# Side-chain swaps at a nanobody's interface with an Mrr domain protein

The target is a bacterial restriction endonuclease type IV Mrr domain-containing protein.

Target sequence: MGFEPPRLCVQVKSGNDPVDVKVLRELQGVMKNFGAESGLLVSWGGFKPTVISEGRRLFFEIRLWDSGNLIEAVLNHYDELPAELQAELPLKRVWALVLQE

Starting nanobody: QVQLVESGGGSVQAGGSLRLSCAASGSLSSYYAVGWFRQAPGKEREGVAALDTRTGDTYYADSVKGRFTVSLDNAKNTVYLQMNSLKPEDTALYYCAASSSPLGFPGPRMPGIYWGQGTQVTVSA

Co-folded model of the target and the binder:
């Protein structure tokens, strides 16, 4: 039994449509209900301008990742990603021989 | 590991200015974010100002926006906090921080955040 609240709440939207502010508000509500200090909102399709503006105000609480941020983080830091995000992106590192034709 | 050493704290009257410096033992540009947090007596540590090292974008807490400016001098591996129009409620221990997390500064207890020892700022009425 743990007494600490969850440290990070993660929400992932894999569609191509930009996320609207309703989704940001839902994440904030989830963070409040779980007592989380931090949130990560990942959207493959990016964010509407109002979400970007709100995200700048919430910088110390919620991070916004578009597809570029996600790709970079996966390539460089996959094993350090939140477990929820790793579950959405089950990947393994492999060695492959590079062959030129 | 980076070592962070703050300086420039002190006592000023309300309306005054201070400039905090944070010297780093290594390249701050290799981190995702650098910035400043503060902790007043009996309160939790809170974010004050941060800089995204990749984009140069700056971020501020609402309580300091328009009064404080964060900047980074890569050549000197030093992050600064210019504090203008200081108020008694700005009194706190100010900490420099650097983050190796791709999440930046999502919370003060998240892994990958390196802290300095703090420098005291006291603003009298």
């Amino acid at each position: 039994m743990g007494f600490e609240p969850p440290r990070l709440c993660v929400q992932v939207k894999s569609g191509n449509d930009p996320v609207d502010v309703k989704v940001l508000r839902e994440l904030q509500g989830v963070m409040k209900n779980f007592g989380a200090e931090s949130g990560l909102l990942v959207s493959w399709g990016g964010f509407k301008p109002t979400v970007i503006s709100e995200g700048r105000r919430l910088f110390f609480e919620i991070r916004l990742w578009d597809s570029g941020n996600l790709i970079e983080a996966v390539l460089n830091h996959y094993d350090e990603l939140p477990a929820e995000l790793q579950a959405e992106l089950p990947l393994k590192r492999v060695w492959a021989l590079v062959l030129q034709e | 590991q980076v070592q962070l050493v703050e300086s420039g704290g002190g006592s000023v009257q309300a309306g005054g200015s201070l400039r905090l410096s944070c010297a780093a033992s290594g390249s701050l540009s290799s981190y995702y974010a650098v910035g400043w947090f503060r902790q007043a007596p009996g309160k939790e540590r809170e974010g004050v100002a941060a800089l995204d090292t990749r984009t140069g974008d700056t971020y501020y807490a609402d309580s300091v926006k328009g009064r404080f400016t964060v900047s980074l001098d890569n050549a000197k591996n030093t992050v600064y906090l210019q504090m203008n129009s200081l108020k008694p409620e700005d009194t706190a221990l100010y900490y420099c921080a650097a983050s190796s997390s791709p999440l930046g500064f999502p919370g003060p207890r998240m892994p990958g955040i390196y802290w300095g020892q703090g420098t005291q700022v006291t603003v009298s009425a």

Every structure and outcome here is a computed prediction, and none is measured.

## Around the target's Phe59 and Ser38

Will swapping Tyr59 to Arg and Arg109 to Lys let the binder engage the target more strongly? In the starting design, the first parent, Tyr59 rests on target Arg56 and Phe59, and Arg109 forms a salt bridge with target Glu37.

Result: No, much less strongly in the prediction, with no reliable placement on the target. An arginine beside target Arg56 may be repelled, though either swap could be responsible.

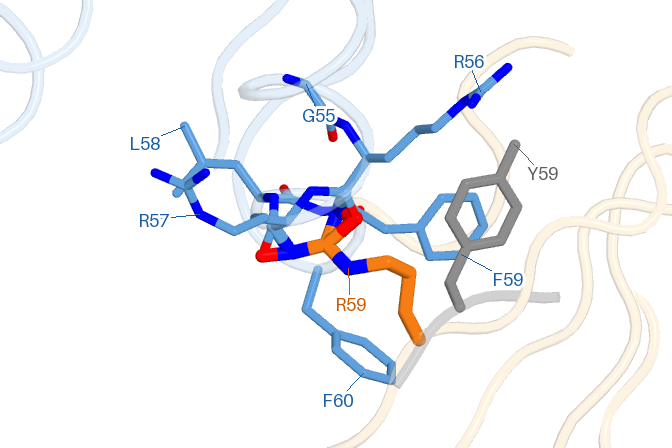
Tyr59 to Arg near target Arg56 and Phe59, with the old side chain gray, the new one orange and target residues blue. These views use one predicted model apiece and draw its polar contacts as dashes; only those that persist from model to model count as bonds in the text.

Is Thr55 to Ser with Phe105 to Leu an upgrade over the parent? Binder Thr55 has no steady contact, while Phe105 lies against target Phe59.

Result: No, it is a predicted sideways move, and the parent stays. Leu105 only grazes target Phe59 and Phe60, and binder Pro106 loses its hydrogen bond to target Ser38. New contacts from binder Pro108 and Arg109 to target Glu37 may compensate.

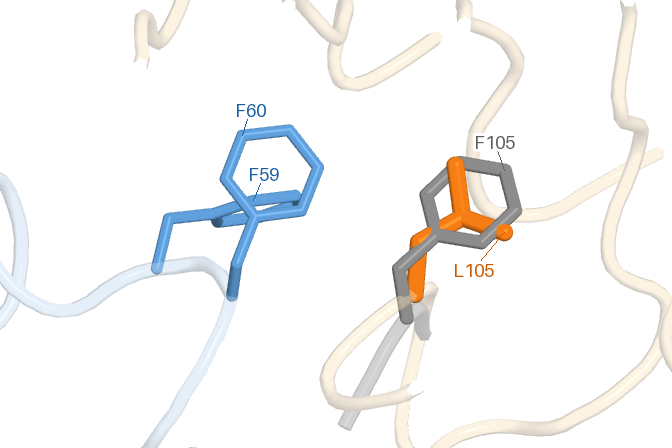
Phe105 to Leu beside target Phe59 and Phe60.

Tighter or looser binding after Pro102 to Ala and Phe105 to Tyr? Binder Pro102 sits against target Trp65 and His77, with a backbone hydrogen bond to Trp65, and Phe105 touches target Phe59.

Result: Looser, as modelled, and the binding position is uncertain. Alanine may cover too little of the aromatic surface, or tyrosine's hydroxyl may fit poorly.

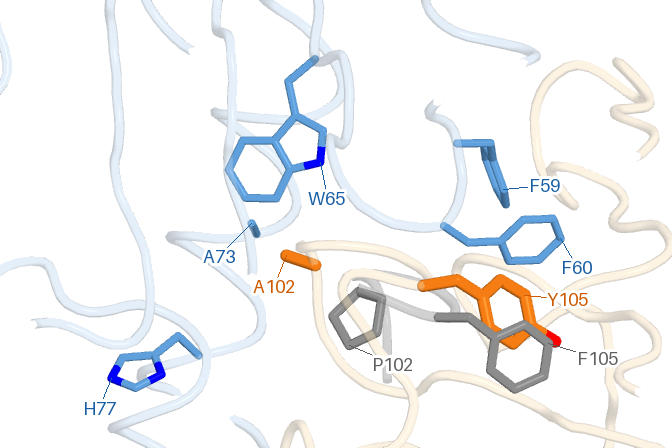
Pro102 to Ala and Phe105 to Tyr, with target Phe59, Trp65 and His77.

Will Tyr59 to Ile alone strengthen the binder's hold? The tyrosine lies against target Arg56 and Phe59.

Result: No, the predicted hold is weaker, with no dependable pose. Isoleucine is hydrophobic too, so the tyrosine's reach or flat ring probably matters.

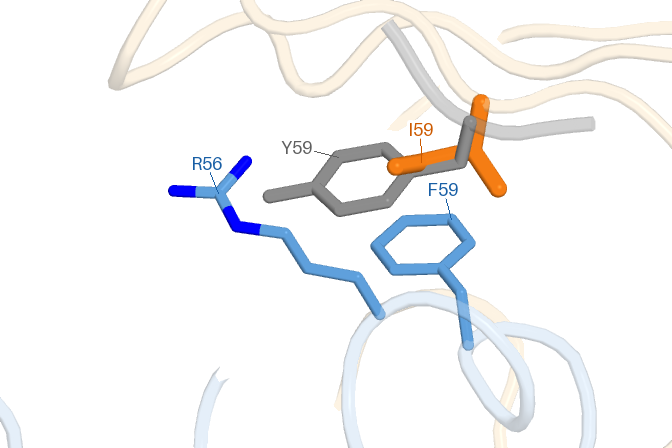
Tyr59 to Ile beside target Arg56 and Phe59.

Is Asp57 to Ala with Pro106 to Glu an upgrade? Binder Asp57 just brushes target Arg56, and Pro106 makes a backbone hydrogen bond to target Ser38.

Result: No, it is a large predicted downgrade that leaves the contacts unresolved. A negative charge near target Glu61 is a plausible cause, although the swap at 57 may contribute.

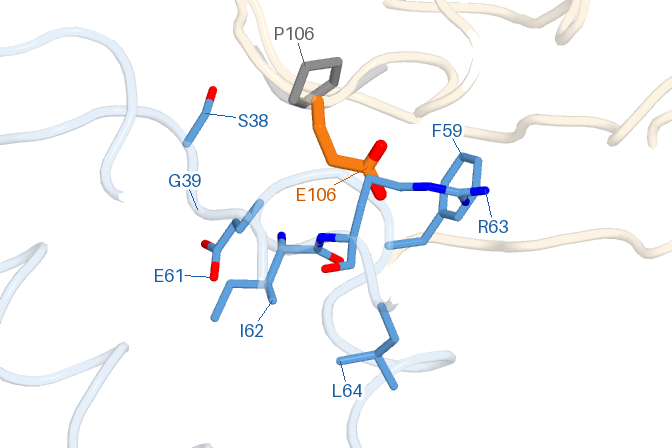
Pro106 to Glu, laid onto the parent's pose near target Ser38, Glu61 and Arg63.

Tighter or looser after Pro106 to Leu? The binder's proline offers that backbone hydrogen bond to target Ser38.

Result: Tighter, by prediction, and this variant becomes the parent. Leu106 nestles against target Ser38, Glu61, Ile62 and Arg63, probably covering surface that proline cannot reach. Even charged residues have carbon-rich stretches that suit a leucine. Elsewhere, binder Tyr32 gains a hydrogen bond to target Glu72, while Phe105 loses its packing against target Phe59.

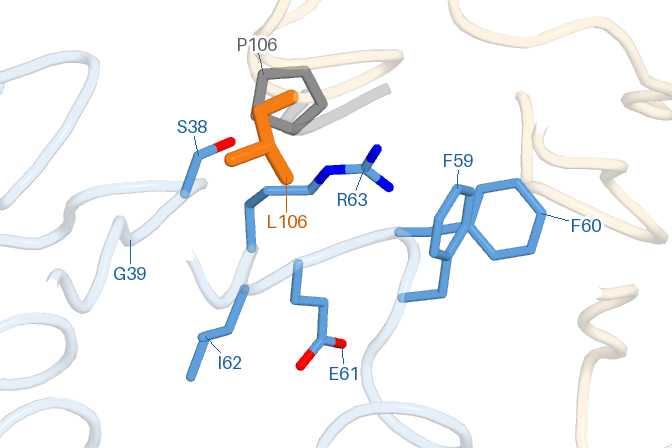
Pro106 to Leu among target Ser38, Glu61, Ile62 and Arg63.

With Leu106 in place, will Tyr59 to Ile let the binder engage more strongly? Tyr59 still leans on target Arg56 and Phe59.

Result: No, less strongly in the model, which again finds no settled pose. The added packing at 106 apparently does not make the tyrosine dispensable.

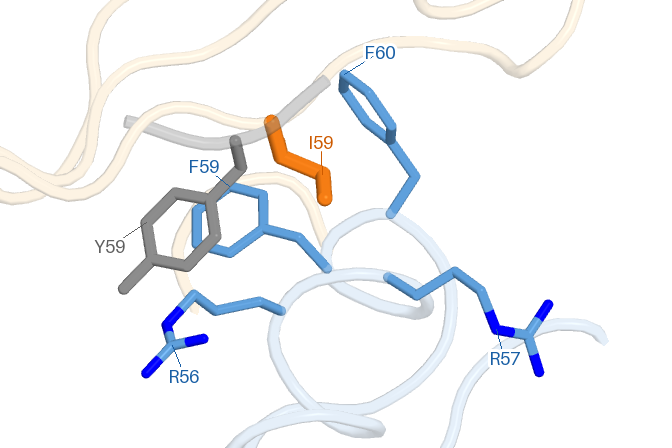
Tyr59 to Ile near target Arg56, Arg57, Phe59 and Phe60.

Is Thr58 to Tyr with Leu106 to Asp an upgrade? Binder Thr58 has a backbone hydrogen bond to target Arg56, and Leu106 covers target Ser38 and Glu61 through Arg63.

Result: No, it is a steep computed downgrade, without a trustworthy pose. Burying aspartate near target Glu61 is likely costly, as may be true of glutamate, but the bulky Tyr58 could also interfere.

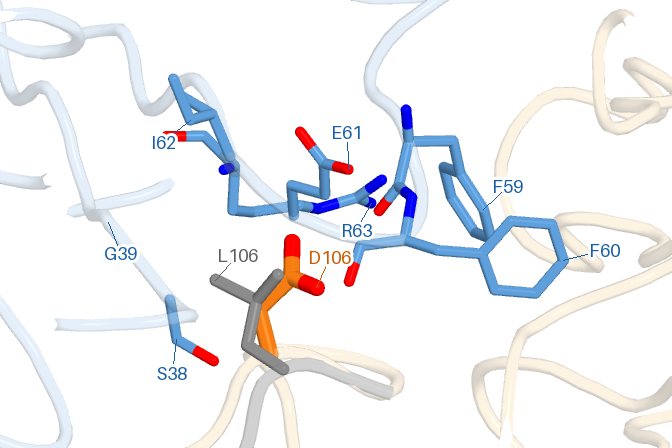
Leu106 to Asp near target Ser38, Glu61 and Arg63.

## The target's His77 and the patch from Glu61 to Trp65

Tighter or looser after Tyr32 to Leu and Leu106 to His? Binder Tyr32 hydrogen-bonds to target Glu72 and His77 and rests on the latter, while Leu106 occupies the patch around target Ile62.

Result: Looser is the prediction, and the new contacts are unclear. Leucine cannot supply tyrosine's side-chain hydrogen bonds, and histidine may fit the patch less well.

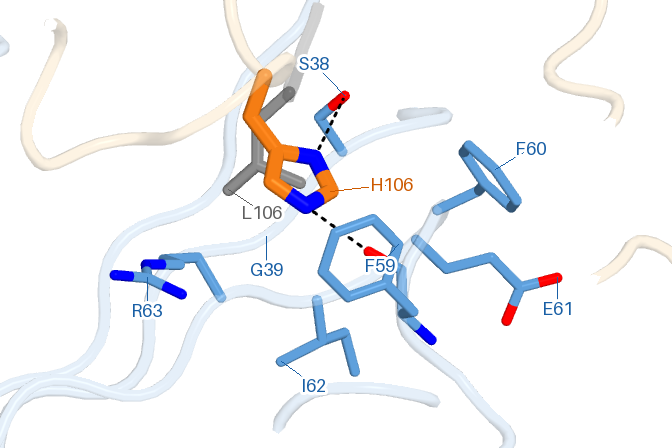
Leu106 to His near target Ser38 and Glu61 through Arg63.

Will Tyr32 to Ala and Pro102 to Ser strengthen engagement? Both binder residues touch target His77. Tyr32 also bonds to target Glu72, and Pro102 meets target Trp65 and Ala73.

Result: No, modelled engagement weakens, and no clear pose emerges. Trimming both residues probably leaves this surface poorly covered.

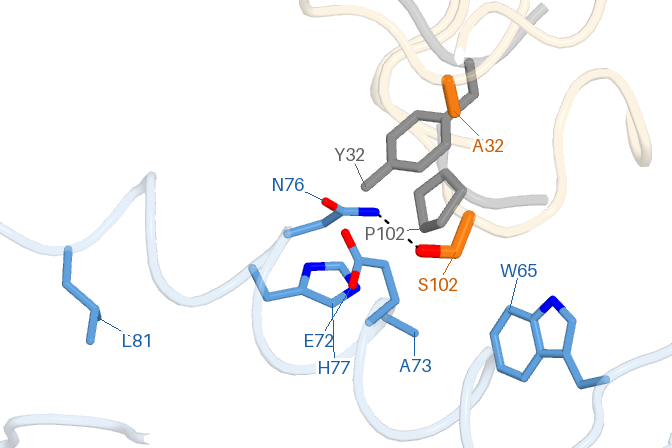
Tyr32 to Ala and Pro102 to Ser, with target Trp65, Glu72 and His77.

Is Leu106 to Thr with Pro108 to Gln an upgrade? Binder Leu106 covers target Ser38 and Glu61 through Arg63, while Pro108 hardly reaches target Glu37.

Result: No, it is a sideways move in the prediction, so the parent keeps Leu106. Thr106 still lies against target Glu61 through Arg63 and makes a backbone hydrogen bond to Ser38, while Gln108 stays marginal. Binder Gly107 gains a backbone bond to target Phe60 and Phe105 regains target Phe59, but Tyr32 loses its bond to target Glu72. A compact, uncharged branched residue seems acceptable at 106.

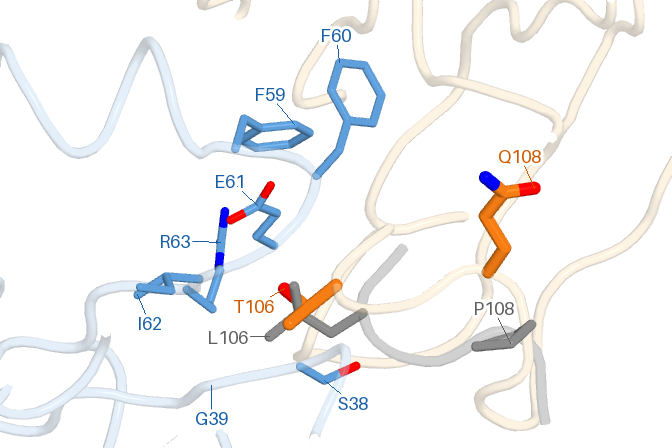
Leu106 to Thr and Pro108 to Gln, with target Ser38 and Phe59 through Arg63.

## The target's hydrophobic patches and their edges

Tighter or looser after Ala50 to Pro and Leu103 to Ile? Binder Ala50 tucks against target Phe59 and Phe60, and Leu103 against target Leu40, Trp65 and Pro82.

Result: Far looser, as computed, with no reliable docking. Proline may distort the binder's backbone, and isoleucine, which branches closer to the backbone, may not fit leucine's space.

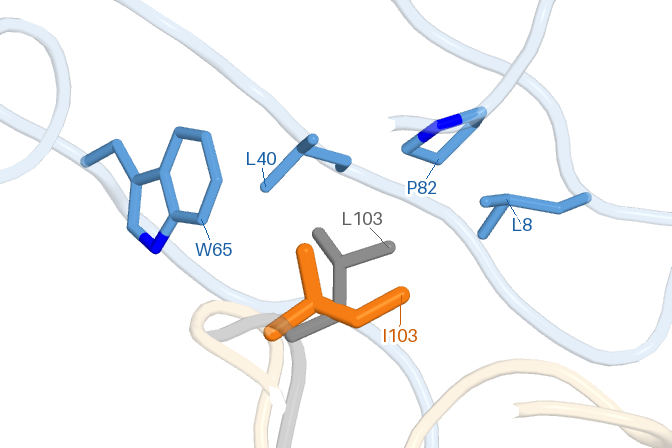
Leu103 to Ile among target Leu8, Leu40, Trp65 and Pro82.

Will Met110 to Gly let the binder engage more strongly? The methionine touches target Pro82.

Result: No, less strongly, by prediction. Gly110 makes no lasting contact, and binder Thr58 loses its backbone bond to target Arg56. Methionine may both add packing and steady the CDR3 loop, which glycine would loosen.

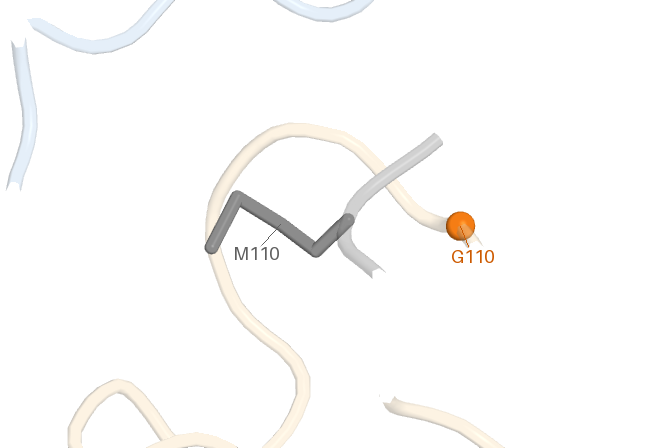
Met110 to Gly, with the old binder laid onto the new pose and no target residue close enough to draw.

Is Arg54 to Met with Ser100 to Leu an upgrade? Binder Arg54 forms a salt bridge with target Glu72, and Ser100 skims target His77.

Result: No, it is a predicted downgrade with an uncertain pose. Losing the charge pair is a likely cost, though the added bulk at 100 cannot be ruled out.

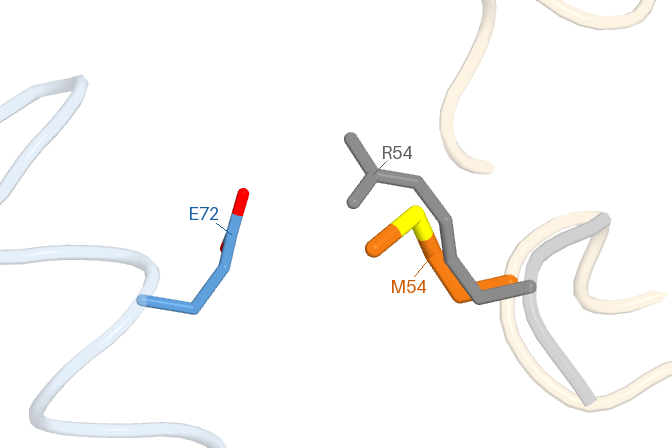
Arg54 to Met beside target Glu72.

Tighter or looser after Leu106 to Tyr and Met110 to Val? Binder Leu106 fills the patch around target Ile62, and Met110 meets target Pro82.

Result: Much looser in the model, which cannot place the binder with confidence. Tyrosine may be too large for the patch, and valine too short to stand in for methionine.

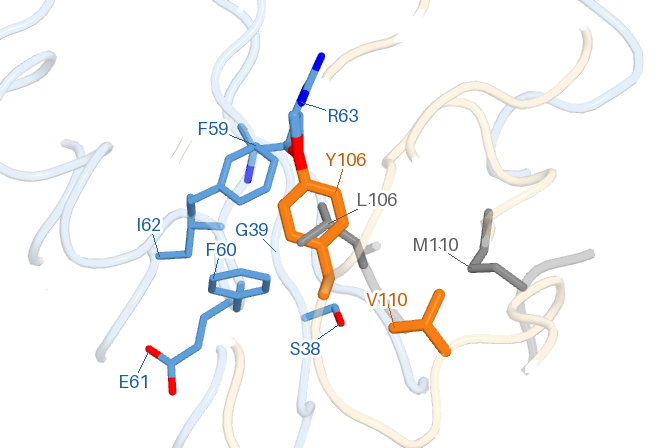
Leu106 to Tyr and Met110 to Val, with target Ser38 and Glu61 through Arg63.

Will Ala50 to Val and Arg54 to Lys give a stronger hold? Binder Ala50 sits against target Phe59 and Phe60, and Arg54 pairs with target Glu72.

Result: No, the expected hold is far weaker, with no dependable pose. Valine may crowd the phenylalanines. Lysine keeps the charge but may lack arginine's reach and bonding geometry.

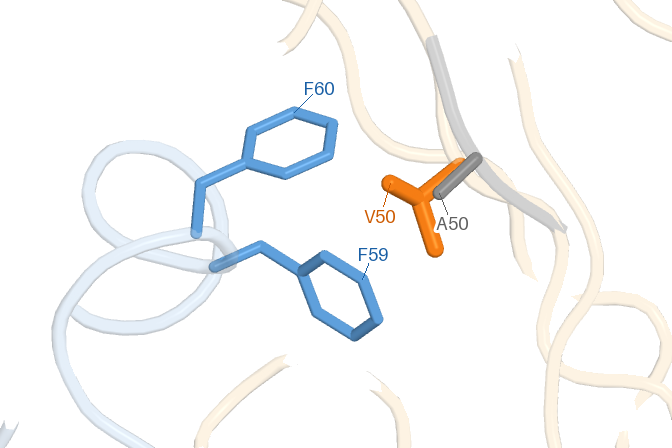
Ala50 to Val, laid onto the parent's pose beside target Phe59 and Phe60.

## The CDR3 loop between the target's Trp65 and Glu37

Is Pro102 to Leu with Gly107 to Ser an upgrade? Binder Pro102 touches target Trp65, Ala73 and His77, with a backbone hydrogen bond to Trp65. Gly107 has a backbone bond to target Ser38.

Result: Yes, it is a predicted upgrade, and both swaps enter the parent. Leu102 lies against target Ala73 and His77, while Ser107 touches and hydrogen-bonds to target Glu37. Binder Phe105 regains target Phe59 and Leu106 adds a backbone bond to target Ser38, though Tyr32 no longer rests on target His77. Leucine may suit the helix surface, but this variant does not separate the two swaps.

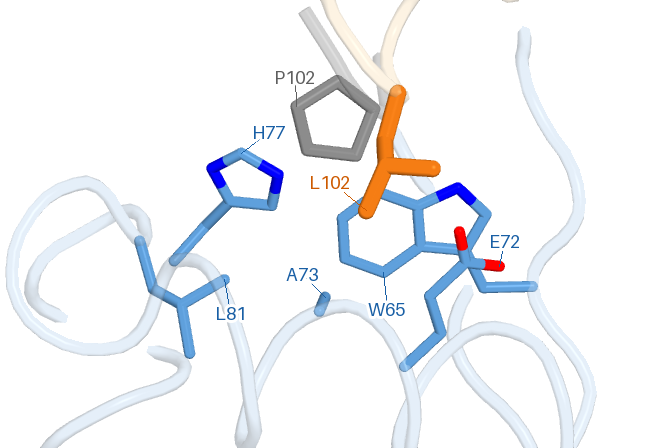
Pro102 to Leu near target Trp65, Ala73 and His77.

Tighter or looser after Leu102 to Asp and Leu103 to Pro? Binder Leu102 contacts target Ala73 and His77. Leu103 presses on target Leu40 and Trp65 and has a backbone bond to target Arg63.

Result: Far looser, as predicted, and the binder shifts. Both new residues touch target Trp65, and Pro103 keeps the backbone bond. Binder Asp52 gains a salt bridge to target Arg63, and Phe105 moves from target Phe59 to Leu8 and Ser38. However, binder Tyr32 and Thr58 lose their hydrogen bonds to target His77 and Arg56. A charge and a rigid ring are probably poor substitutes for leucines on this hydrophobic surface.

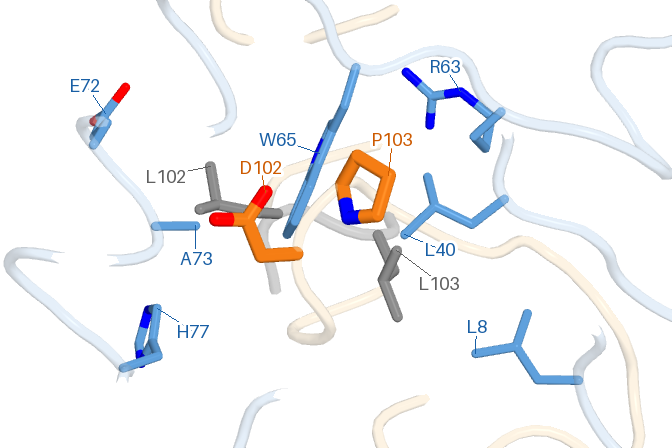
Leu102 to Asp and Leu103 to Pro, with target Leu40, Arg63, Trp65 and His77.

Will Phe105 to Leu and Ser107 to Gly let the binder engage more strongly? Phe105 lies against target Phe59 and Phe60, and Ser107 hydrogen-bonds to target Glu37.

Result: Yes, more strongly in the prediction, and both swaps are kept. Leu105 and Gly107 touch the target only lightly. Binder Arg109 now lies against target Glu37, while Leu106 loses its backbone bond to target Ser38. These contacts do not readily explain the gain, and the earlier variant carrying Leu105 shows no such benefit.

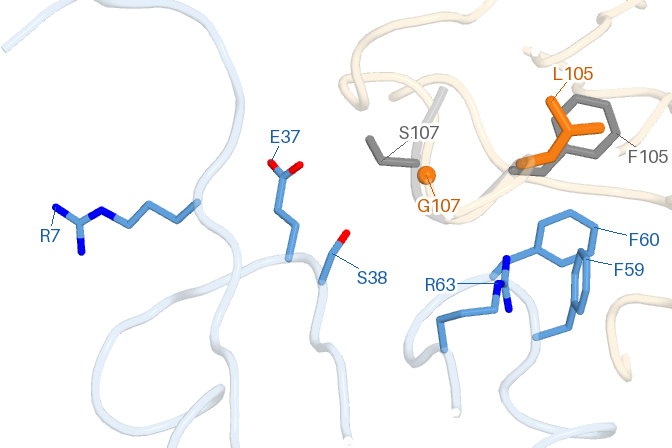
Phe105 to Leu and Ser107 to Gly, with target Glu37, Ser38, Phe59 and Phe60.

## The whole interface

That variant is the best overall, differing from the start by Pro102 to Leu, Phe105 to Leu and Pro106 to Leu. Its predicted binding is far better than the starting design's, and confidence in its modelled interface is moderate.

Final nanobody: QVQLVESGGGSVQAGGSLRLSCAASGSLSSYYAVGWFRQAPGKEREGVAALDTRTGDTYYADSVKGRFTVSLDNAKNTVYLQMNSLKPEDTALYYCAASSSLLGLLGPRMPGIYWGQGTQVTVSA

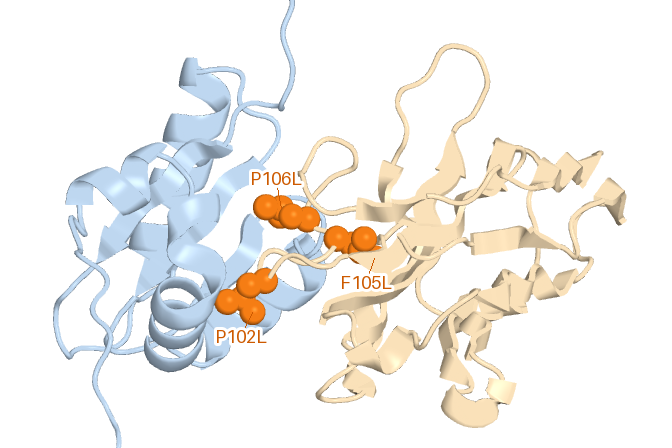
The final complex, with the target pale blue, the binder pale orange and the side chains that differ from the start as orange spheres.

The predictions favor a CDR3 loop that lays leucines across the target: Leu102 on target Trp65, Glu72 and Ala73, Leu103 on target Leu40, Arg63 and Trp65, and Leu106 on target Ser38 and Glu61 through Arg63. Only the gain from Leu106 is isolated by a single swap, and threonine appears tolerable there. Binder position 105 does not seem to need an aromatic ring.

Around that core, single swaps support keeping binder Tyr59, against target Arg56 and Phe59, and binder Met110, which ends up against target Pro6. Paired swaps suggest, less firmly, keeping a small Ala50 against target Phe59 and Phe60, Tyr32 hydrogen-bonded to target His77, and Arg54 and Arg109 paired with target Glu72 and Glu37.

The predictions disfavor variants with acidic or aromatic residues at binder position 106, alanine, serine or aspartate at 102, proline or isoleucine at 103, or extra bulk at 50. Each of these comes with a second swap, so its own share of the loss remains uncertain.